An exposed sheet of small and branched nonpolar side chains offers a binder little to grip, and covering it risks cutting nearby charged groups off from water. A site of this kind on a bacterial acetyltransferase was the target for an 85-residue helical minibinder. All structures here were modelled, and every verdict on binding was a prediction from those models, not a measurement.

Target sequence: MNDSIAHEPRQLLILGARSFAREVADLVSDVPQLQLAGFVENTDRKLCSEMIDGLPVHWVDDISEMAATHWCVCAFGSTKRIAFIRQAEAMGFRFASVIHPTARISRRSIIGDGSIISSGVQIATNTRIGRHALINRGALIGHDIVTGECISVGPGANIGGACRIQSGCYIGMGAIVIERLSIGEGSVVAAGAVVHRDVPAHVLVAGVPAVALKHGVDGL

Starting binder: GDYFDKDEFVEKFTDVAYDFMSEHGLDIDKEELREDFQEILSDHDLDKEQAFYLLSQYVLYLLMEEDKEDLMEEFLKIAYKAFGS

Structure prediction before any mutation:
Amino acid sequence: MNDSIAHEPRQLLILGARSFAREVADLVSDVPQLQLAGFVENTDRKLCSEMIDGLPVHWVDDISEMAATHWCVCAFGSTKRIAFIRQAEAMGFRFASVIHPTARISRRSIIGDGSIISSGVQIATNTRIGRHALINRGALIGHDIVTGECISVGPGANIGGACRIQSGCYIGMGAIVIERLSIGEGSVVAAGAVVHRDVPAHVLVAGVPAVALKHGVDGL
Amino acid sequence: GDYFDKDEFVEKFTDVAYDFMSEHGLDIDKEELREDFQEILSDHDLDKEQAFYLLSQYVLYLLMEEDKEDLMEEFLKIAYKAFGS
């Protein structure tokens, strides 16, 4: 028996219990394939003494038995969420993507597991979004883009076609990345920046046109 | 003429940014902050408005890195009052 259980919504735990986790919970309420079951906290046990929207907030050490029956998604805006993700993976959890129904994603594009694609996002043809990406509301993702894992793309950002966005990058709210550029691993594009040249790994860029402000950064 | 003294601007901006961040509990090394600001401005032909913008963006980045996004508006008000016109 039977893959008809696939008609039952997946039970979902949101990793995180802060303001962005509530935003993701709201997105999940519009996704009939998912049933929000609760939240998980790994840094402040005091948050586990309260409910969010009538749902429990679990301490991370208390959830291991749920790995067999529940899926996760990580709702930290920071690209540093990879640490919490790896903690849950080590416990045996699988990750579900949260794709809001108002997002328009080309049938020729692929979204990695554990990613959050918020309301109003558009993803053009032949694009590959890596695992655990966060693509926030209204972002415009061009054609033929390839991203690494754990990227964050802020609200309203516009990424031109044929870009390569390496793992752990943070693209700020309303930033513009011109087509055919590479953004190196762990780099940060400040809100509102216009990136017109390749960005090396681990660099913070800002401005119109964007210039380097700091080397040695690792996401945001 | 109206020439822009980067060293003087960096000194004053460092004082304002350090005082703000220190007041709000960020553990920032003032000399390291000064050196970062100097580096940001050293490779660019900038006017005062561009310098203000870029150094402000760096402070906003530092606030975000410390989970202090709620302080961004307050910092910008203080910085604009001190350096804007």

In the starting model, the binder's third helix laid L54, Q57, Y58 and Y61 across the target's strand residues L204, A206, V211, L213 and K214, with Y53 and M64 reaching the flanking loops. The second helix and the following loop contributed D36, I40 and H44. Each mutant was made from, and compared with, the reference, meaning the best design up to that point. Changes are always in the binder.

With I40Y+Y53I+L54F+Y58F, the binder likely ranked below the reference. The original residues had covered the target's L204, A206, G207 and V211, along with L213 and K214, but the mutant could not be placed reliably. Larger rings at 40 and 54 may have crowded the surface, although no single change could be blamed.

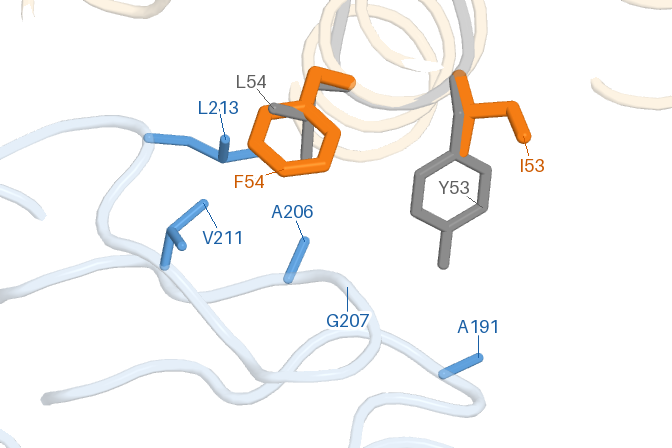
L54F and Y53I, laid onto the earlier design's pose near target A206, G207, V211 and L213, with old side chains gray, new ones orange and target residues blue. Only one of the repeated predictions is pictured each time, with dashes for its possible hydrogen bonds; the text follows the consensus of the predictions, so the two can differ.

L54I+Q57I yielded a looser predicted binder. Both original side chains had rested on the target's A206, and L54 also reached V211 and L213; the mutant's position was uncertain. Isoleucine branches close to the backbone, so it may have fitted poorly where leucine and glutamine extended outward from the third helix.

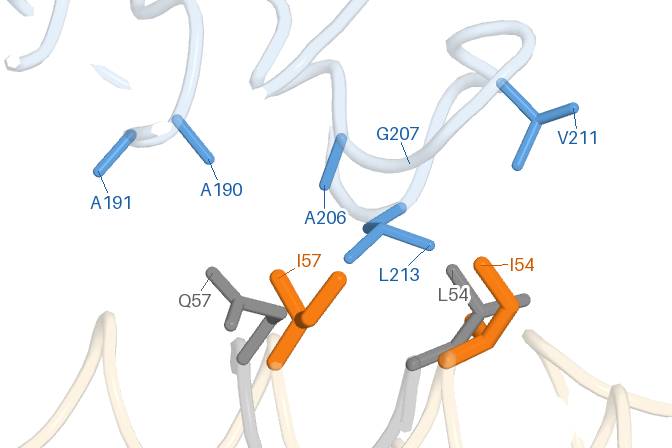
L54I and Q57I near target A191, A206, V211 and L213.

Under D36W+H44W+L54F+M64E, predicted affinity went down. No dependable model of the complex emerged. The changes removed the charge that paired with the target's K214, enlarged the residues facing its V211, and put a carboxylate where methionine had met its Y170 and L220. Any of these could have been costly.

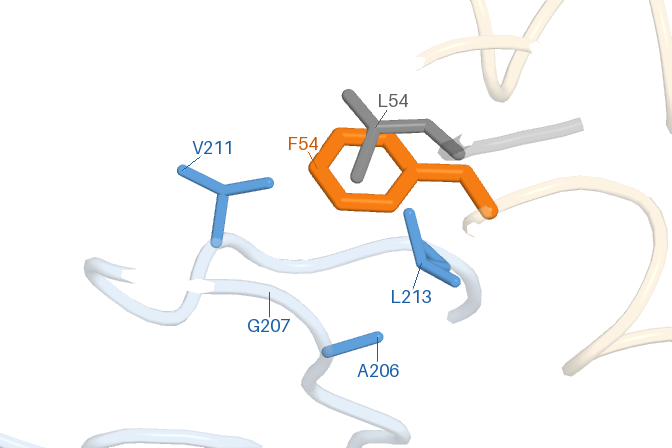
L54F near target A206, G207, V211 and L213.

When introduced into this binder, Y53Q greatly improved predicted binding. The tyrosine, on the third helix, had leaned against the target's G207, whereas glutamine made no lasting contact. Meanwhile the binder's Y58 gained the target's L213. Removing the ring may have let the helix settle differently, but the contacts hardly explained so large a gain. This mutant became the reference.

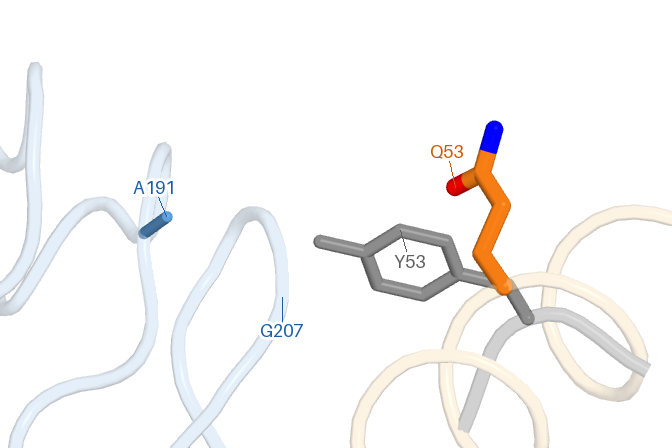
Y53Q near target A191 and G207.

With E65L, the binder likely ranked below the reference. Farther along the third helix, glutamate had only grazed the target's L220, and leucine sat firmly against it. The binder's D36 also paired with target K214, and its Q57 hydrogen-bonded to the backbone of target G207. These gains did not explain the decline; perhaps this edge of the site preferred an acid.

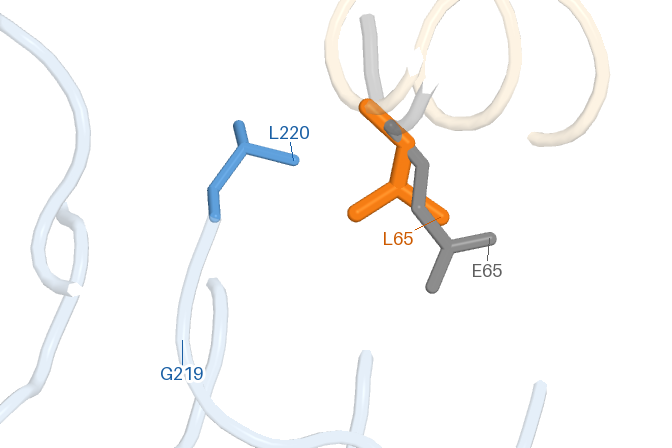
E65L near target G219 and L220.

I40V+E65P yielded a much looser predicted binder, with no trustworthy placement. Valine shortened the side chain that had reached the target's L213. Proline, which lacks the amide hydrogen needed within a helix, may have distorted the third helix beside the target's L220.

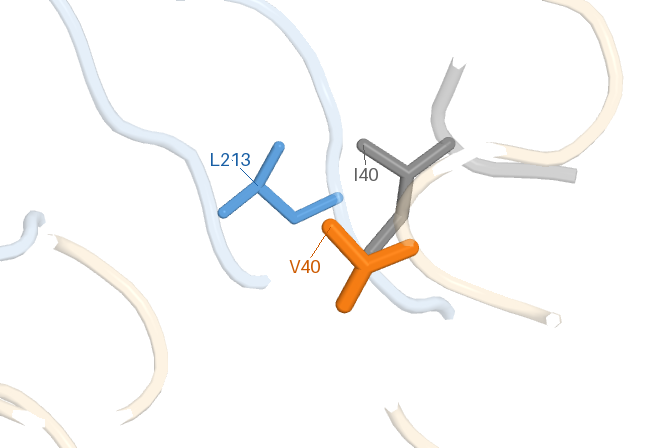
I40V near target L213.

Under L54H+Q57I, predicted affinity fell steeply. Histidine brought a polar ring to the nonpolar patch of target A206, V211 and L213. Isoleucine could not reproduce the hydrogen bond that Q57 made to the backbone of target A191 in the reference. Both were plausible causes, but the complex was too uncertain to show new contacts.

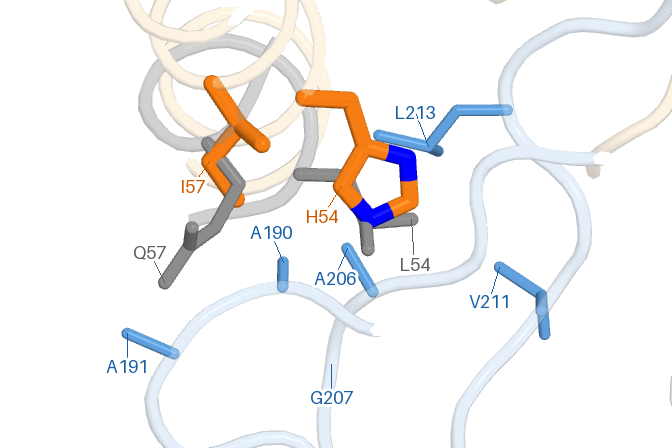
Q57I and L54H near target A191, A206, V211 and L213.

Y3D+H44Y+Q53Y+M64Q severely impaired predicted binding. Y44 stayed on the target's V211 and bonded to the backbone of its A212, Y53 returned to its G207, and Q64 hydrogen-bonded to its Y170 while staying against L220. The binder's D36 paired with target K214, and position 3 remained outside the interface. However, the binder's L54 lost target A206 and its Y58 lost target L213, suggesting that peripheral bonds had come at the expense of central packing.

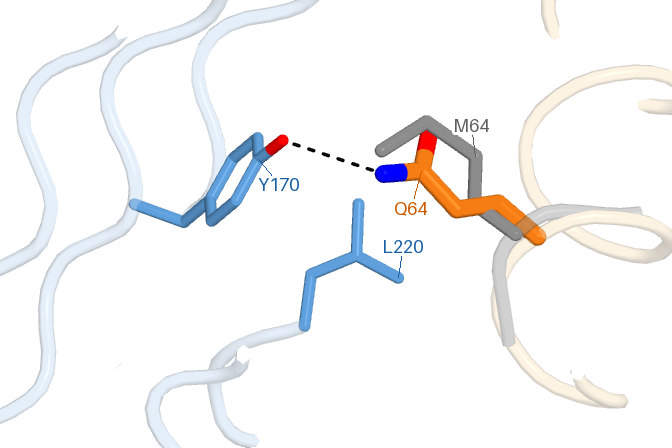
M64Q near target Y170 and L220.

With H44L+Q57W, the binder likely ranked far below the reference. Its position on the target became unclear. Leucine removed the polar character of the loop residue beside target V211, while tryptophan may have been too bulky for the space that glutamine had occupied between target A191 and A206.

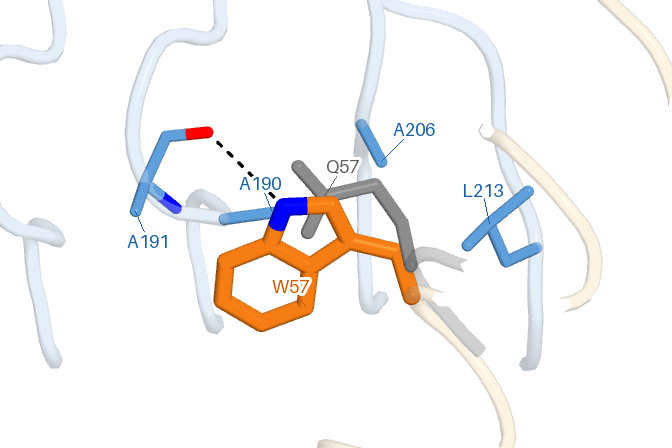
Q57W near target A190, A191, A206 and L213.

I40V+L54R+Y61F+M64F yielded a far weaker predicted binder that could not be positioned with confidence. The changes spanned the interface, including Y61, which had nestled among target V188, L204, K214, V217 and L220. Arginine at 54 was a natural suspect, since it brought a charge to a nonpolar patch, but its effect was not separated from the rest.

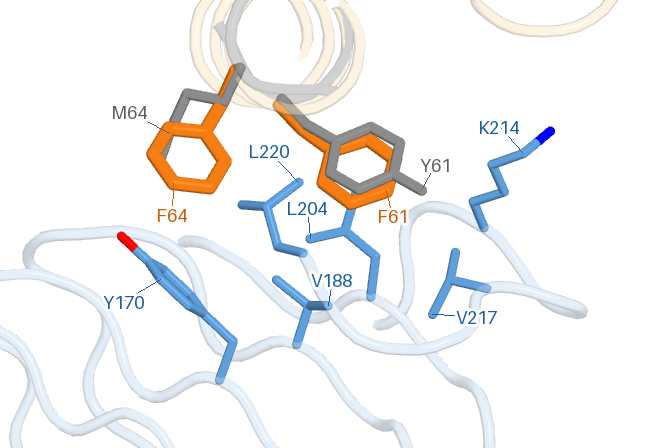
Y61F and M64F, laid onto the earlier design's pose near target Y170, V188, L204, V217 and L220.

Under D36E+Q57E, predicted affinity dropped. The longer acid at 36 turned a glancing contact with target K214 into a salt bridge. E57 still lay on target A206 but lost the bond to the backbone of A191, and the binder's Y58 lost target L213. A carboxylate cannot donate a hydrogen bond as an amide can, which may have outweighed the new ion pair.

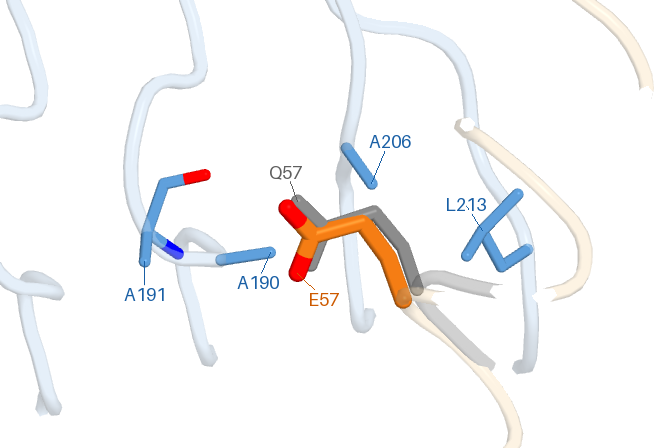
Q57E near target A190, A191, A206 and L213.

L54K, introduced alone, badly impaired predicted binding. Leucine had bridged the target's A206, V211 and L213, and with lysine no reliable arrangement was found. This change isolated the importance of position 54, probably because burying a charge against hydrocarbon strips it of water and offers no partner in return.

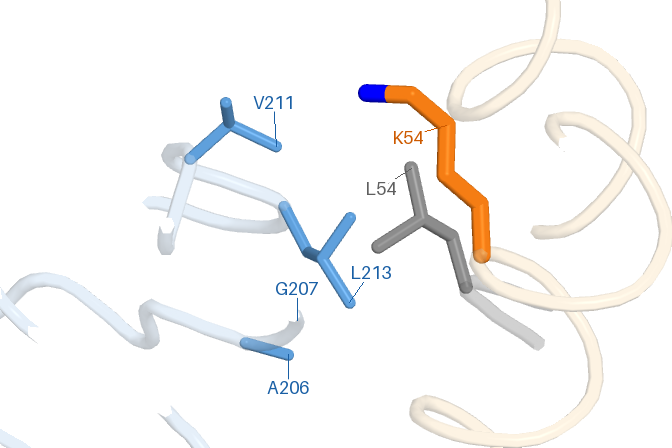
L54K near target A206, G207, V211 and L213.

With Y58F+Y61F, the binder likely ranked above the reference. F61 kept the tyrosine's contacts with target V188, L204, K214, V217 and L220. F58 stayed on target L213 and K214, but lost L204 and the hydrogen bond to K214. The largely nonpolar surroundings of position 61 may have suited a ring without a hydroxyl, although neither change was tested alone. Both were carried forward.

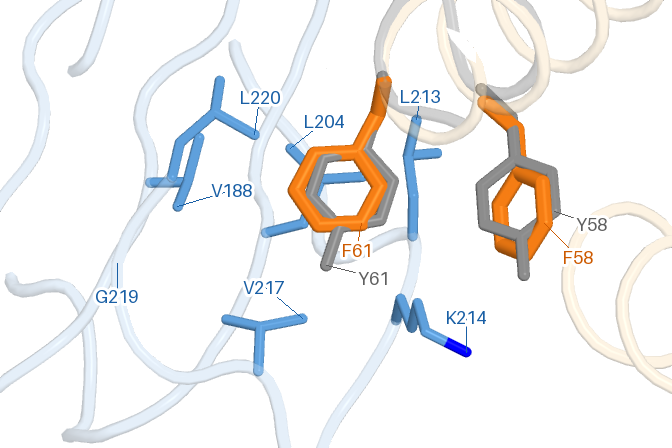
Y61F and Y58F near target V188, L204, L213, K214, V217 and L220.

D36N+L54I yielded a much looser predicted binder, and the model gave no firm placement. Asparagine removed a charge that had only brushed the target's K214. Isoleucine kept position 54 nonpolar but altered its shape, so this second setback involving L54I suggested, without proving, that the target's A206, V211 and L213 selected for shape too.

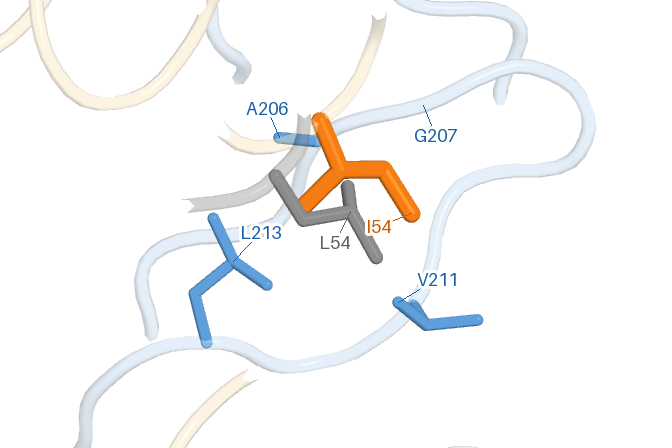
L54I near target A206, G207, V211 and L213.

Under M21L+H44N+Q53Y+F58Y, predicted affinity went up. Y58 recovered its hydrogen bond to target K214. N44 kept target V211 but gave up the bond that histidine had made to the backbone of A212. Y53 only skimmed target A191 and G207, and L21, on the first helix, lay outside the interface. The credit could not be divided, but tyrosine at 53 was evidently tolerable in this setting, perhaps because it pressed less on the target. This mutant became the reference.

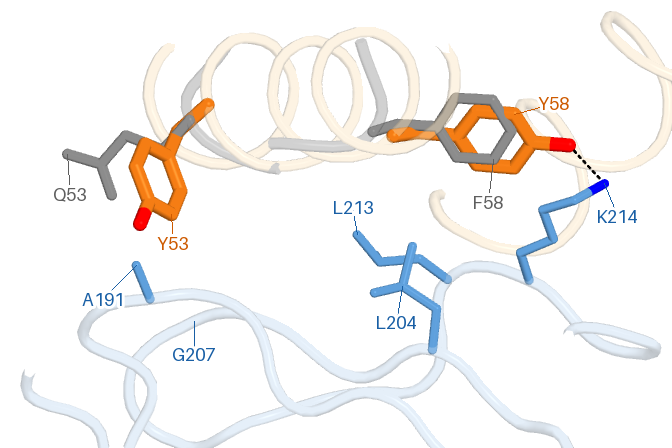
F58Y and Q53Y near target A191, L204, G207, L213 and K214.

E39D+E65D improved predicted binding. Where E65 had scarcely reached the target's L220, the shorter D65 lay against it and formed a salt bridge with target K80. Position 39, on the second helix, made no persistent contact before or after. The new ion pair was therefore the likelier cause, though it was not isolated, and both changes were kept.

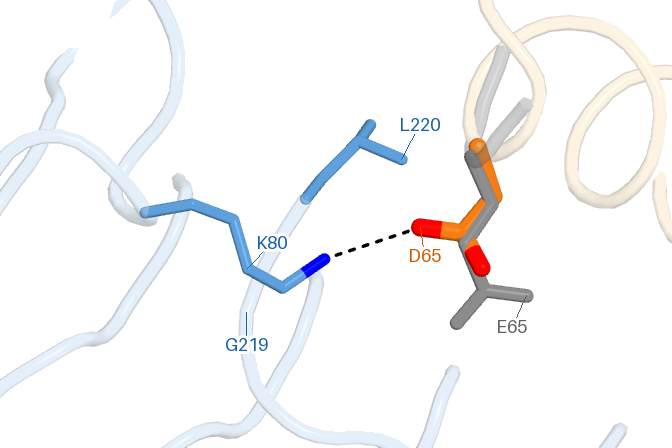
E65D near target K80, G219 and L220.

With N44D, the binder likely ranked far below the reference. Asparagine had rested on the target's V211, but aspartate lost that contact, while the binder's Y53 moved onto target G207. The two side chains are nearly the same size, so the probable cause was the charge, which would favor water over a valine surface.

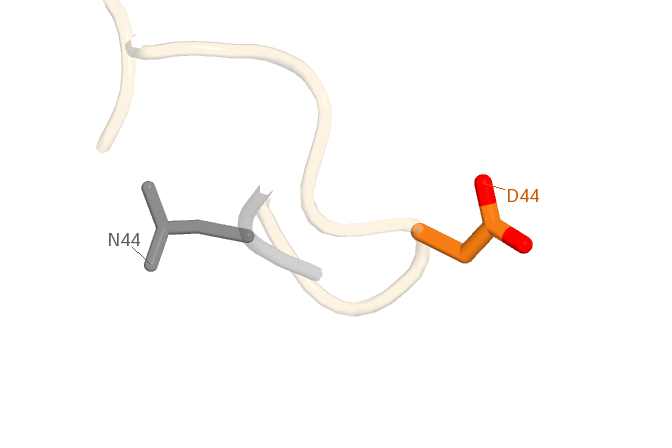
N44D, with the old binder laid onto the new pose and no target residue close enough to be drawn.

The best design was thus the reference that followed E39D+E65D. It differed from the start by M21L+E39D+H44N+Y61F+E65D, positions 53 and 58 having returned to tyrosine. It was predicted to bind far better than the starting design, with a confidently modelled interface.

Final binder: GDYFDKDEFVEKFTDVAYDFLSEHGLDIDKEELREDFQDILSDNDLDKEQAFYLLSQYVLFLLMDEDKEDLMEEFLKIAYKAFGS

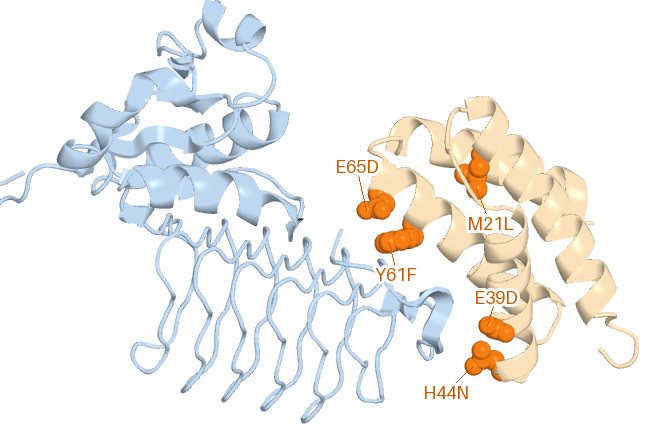
The whole final complex, with the target pale blue, the binder pale orange and side chains that differ from the start shown as orange spheres.

The predictions favored a nonpolar center carried by the binder's third helix. They favored leucine at 54 over target A206, V211 and L213, glutamine at 57 beside target A206, and an aromatic ring at 58 against target L213 and K214. Phenylalanine at 61 sat among target V188, L204, V217 and L220. The binder's I40 and M64 extended this cover to target L213 and L220, respectively. At the rim, the favored design placed neutral asparagine at 44 against target V211 and acids opposite the target's lysines, with E32 and D36 at K214 and D65 at K80. The preference at 53 depended on the surrounding sequence.

The clearest things to avoid were a positive charge at 54, a negative charge at 44 and leucine in place of the acid at 65. Every mutant that replaced L54 or Q57 was predicted to bind less well, though most carried other changes too. Extra polar bonds at the rim were no guarantee of better predicted binding, particularly when central packing was lost.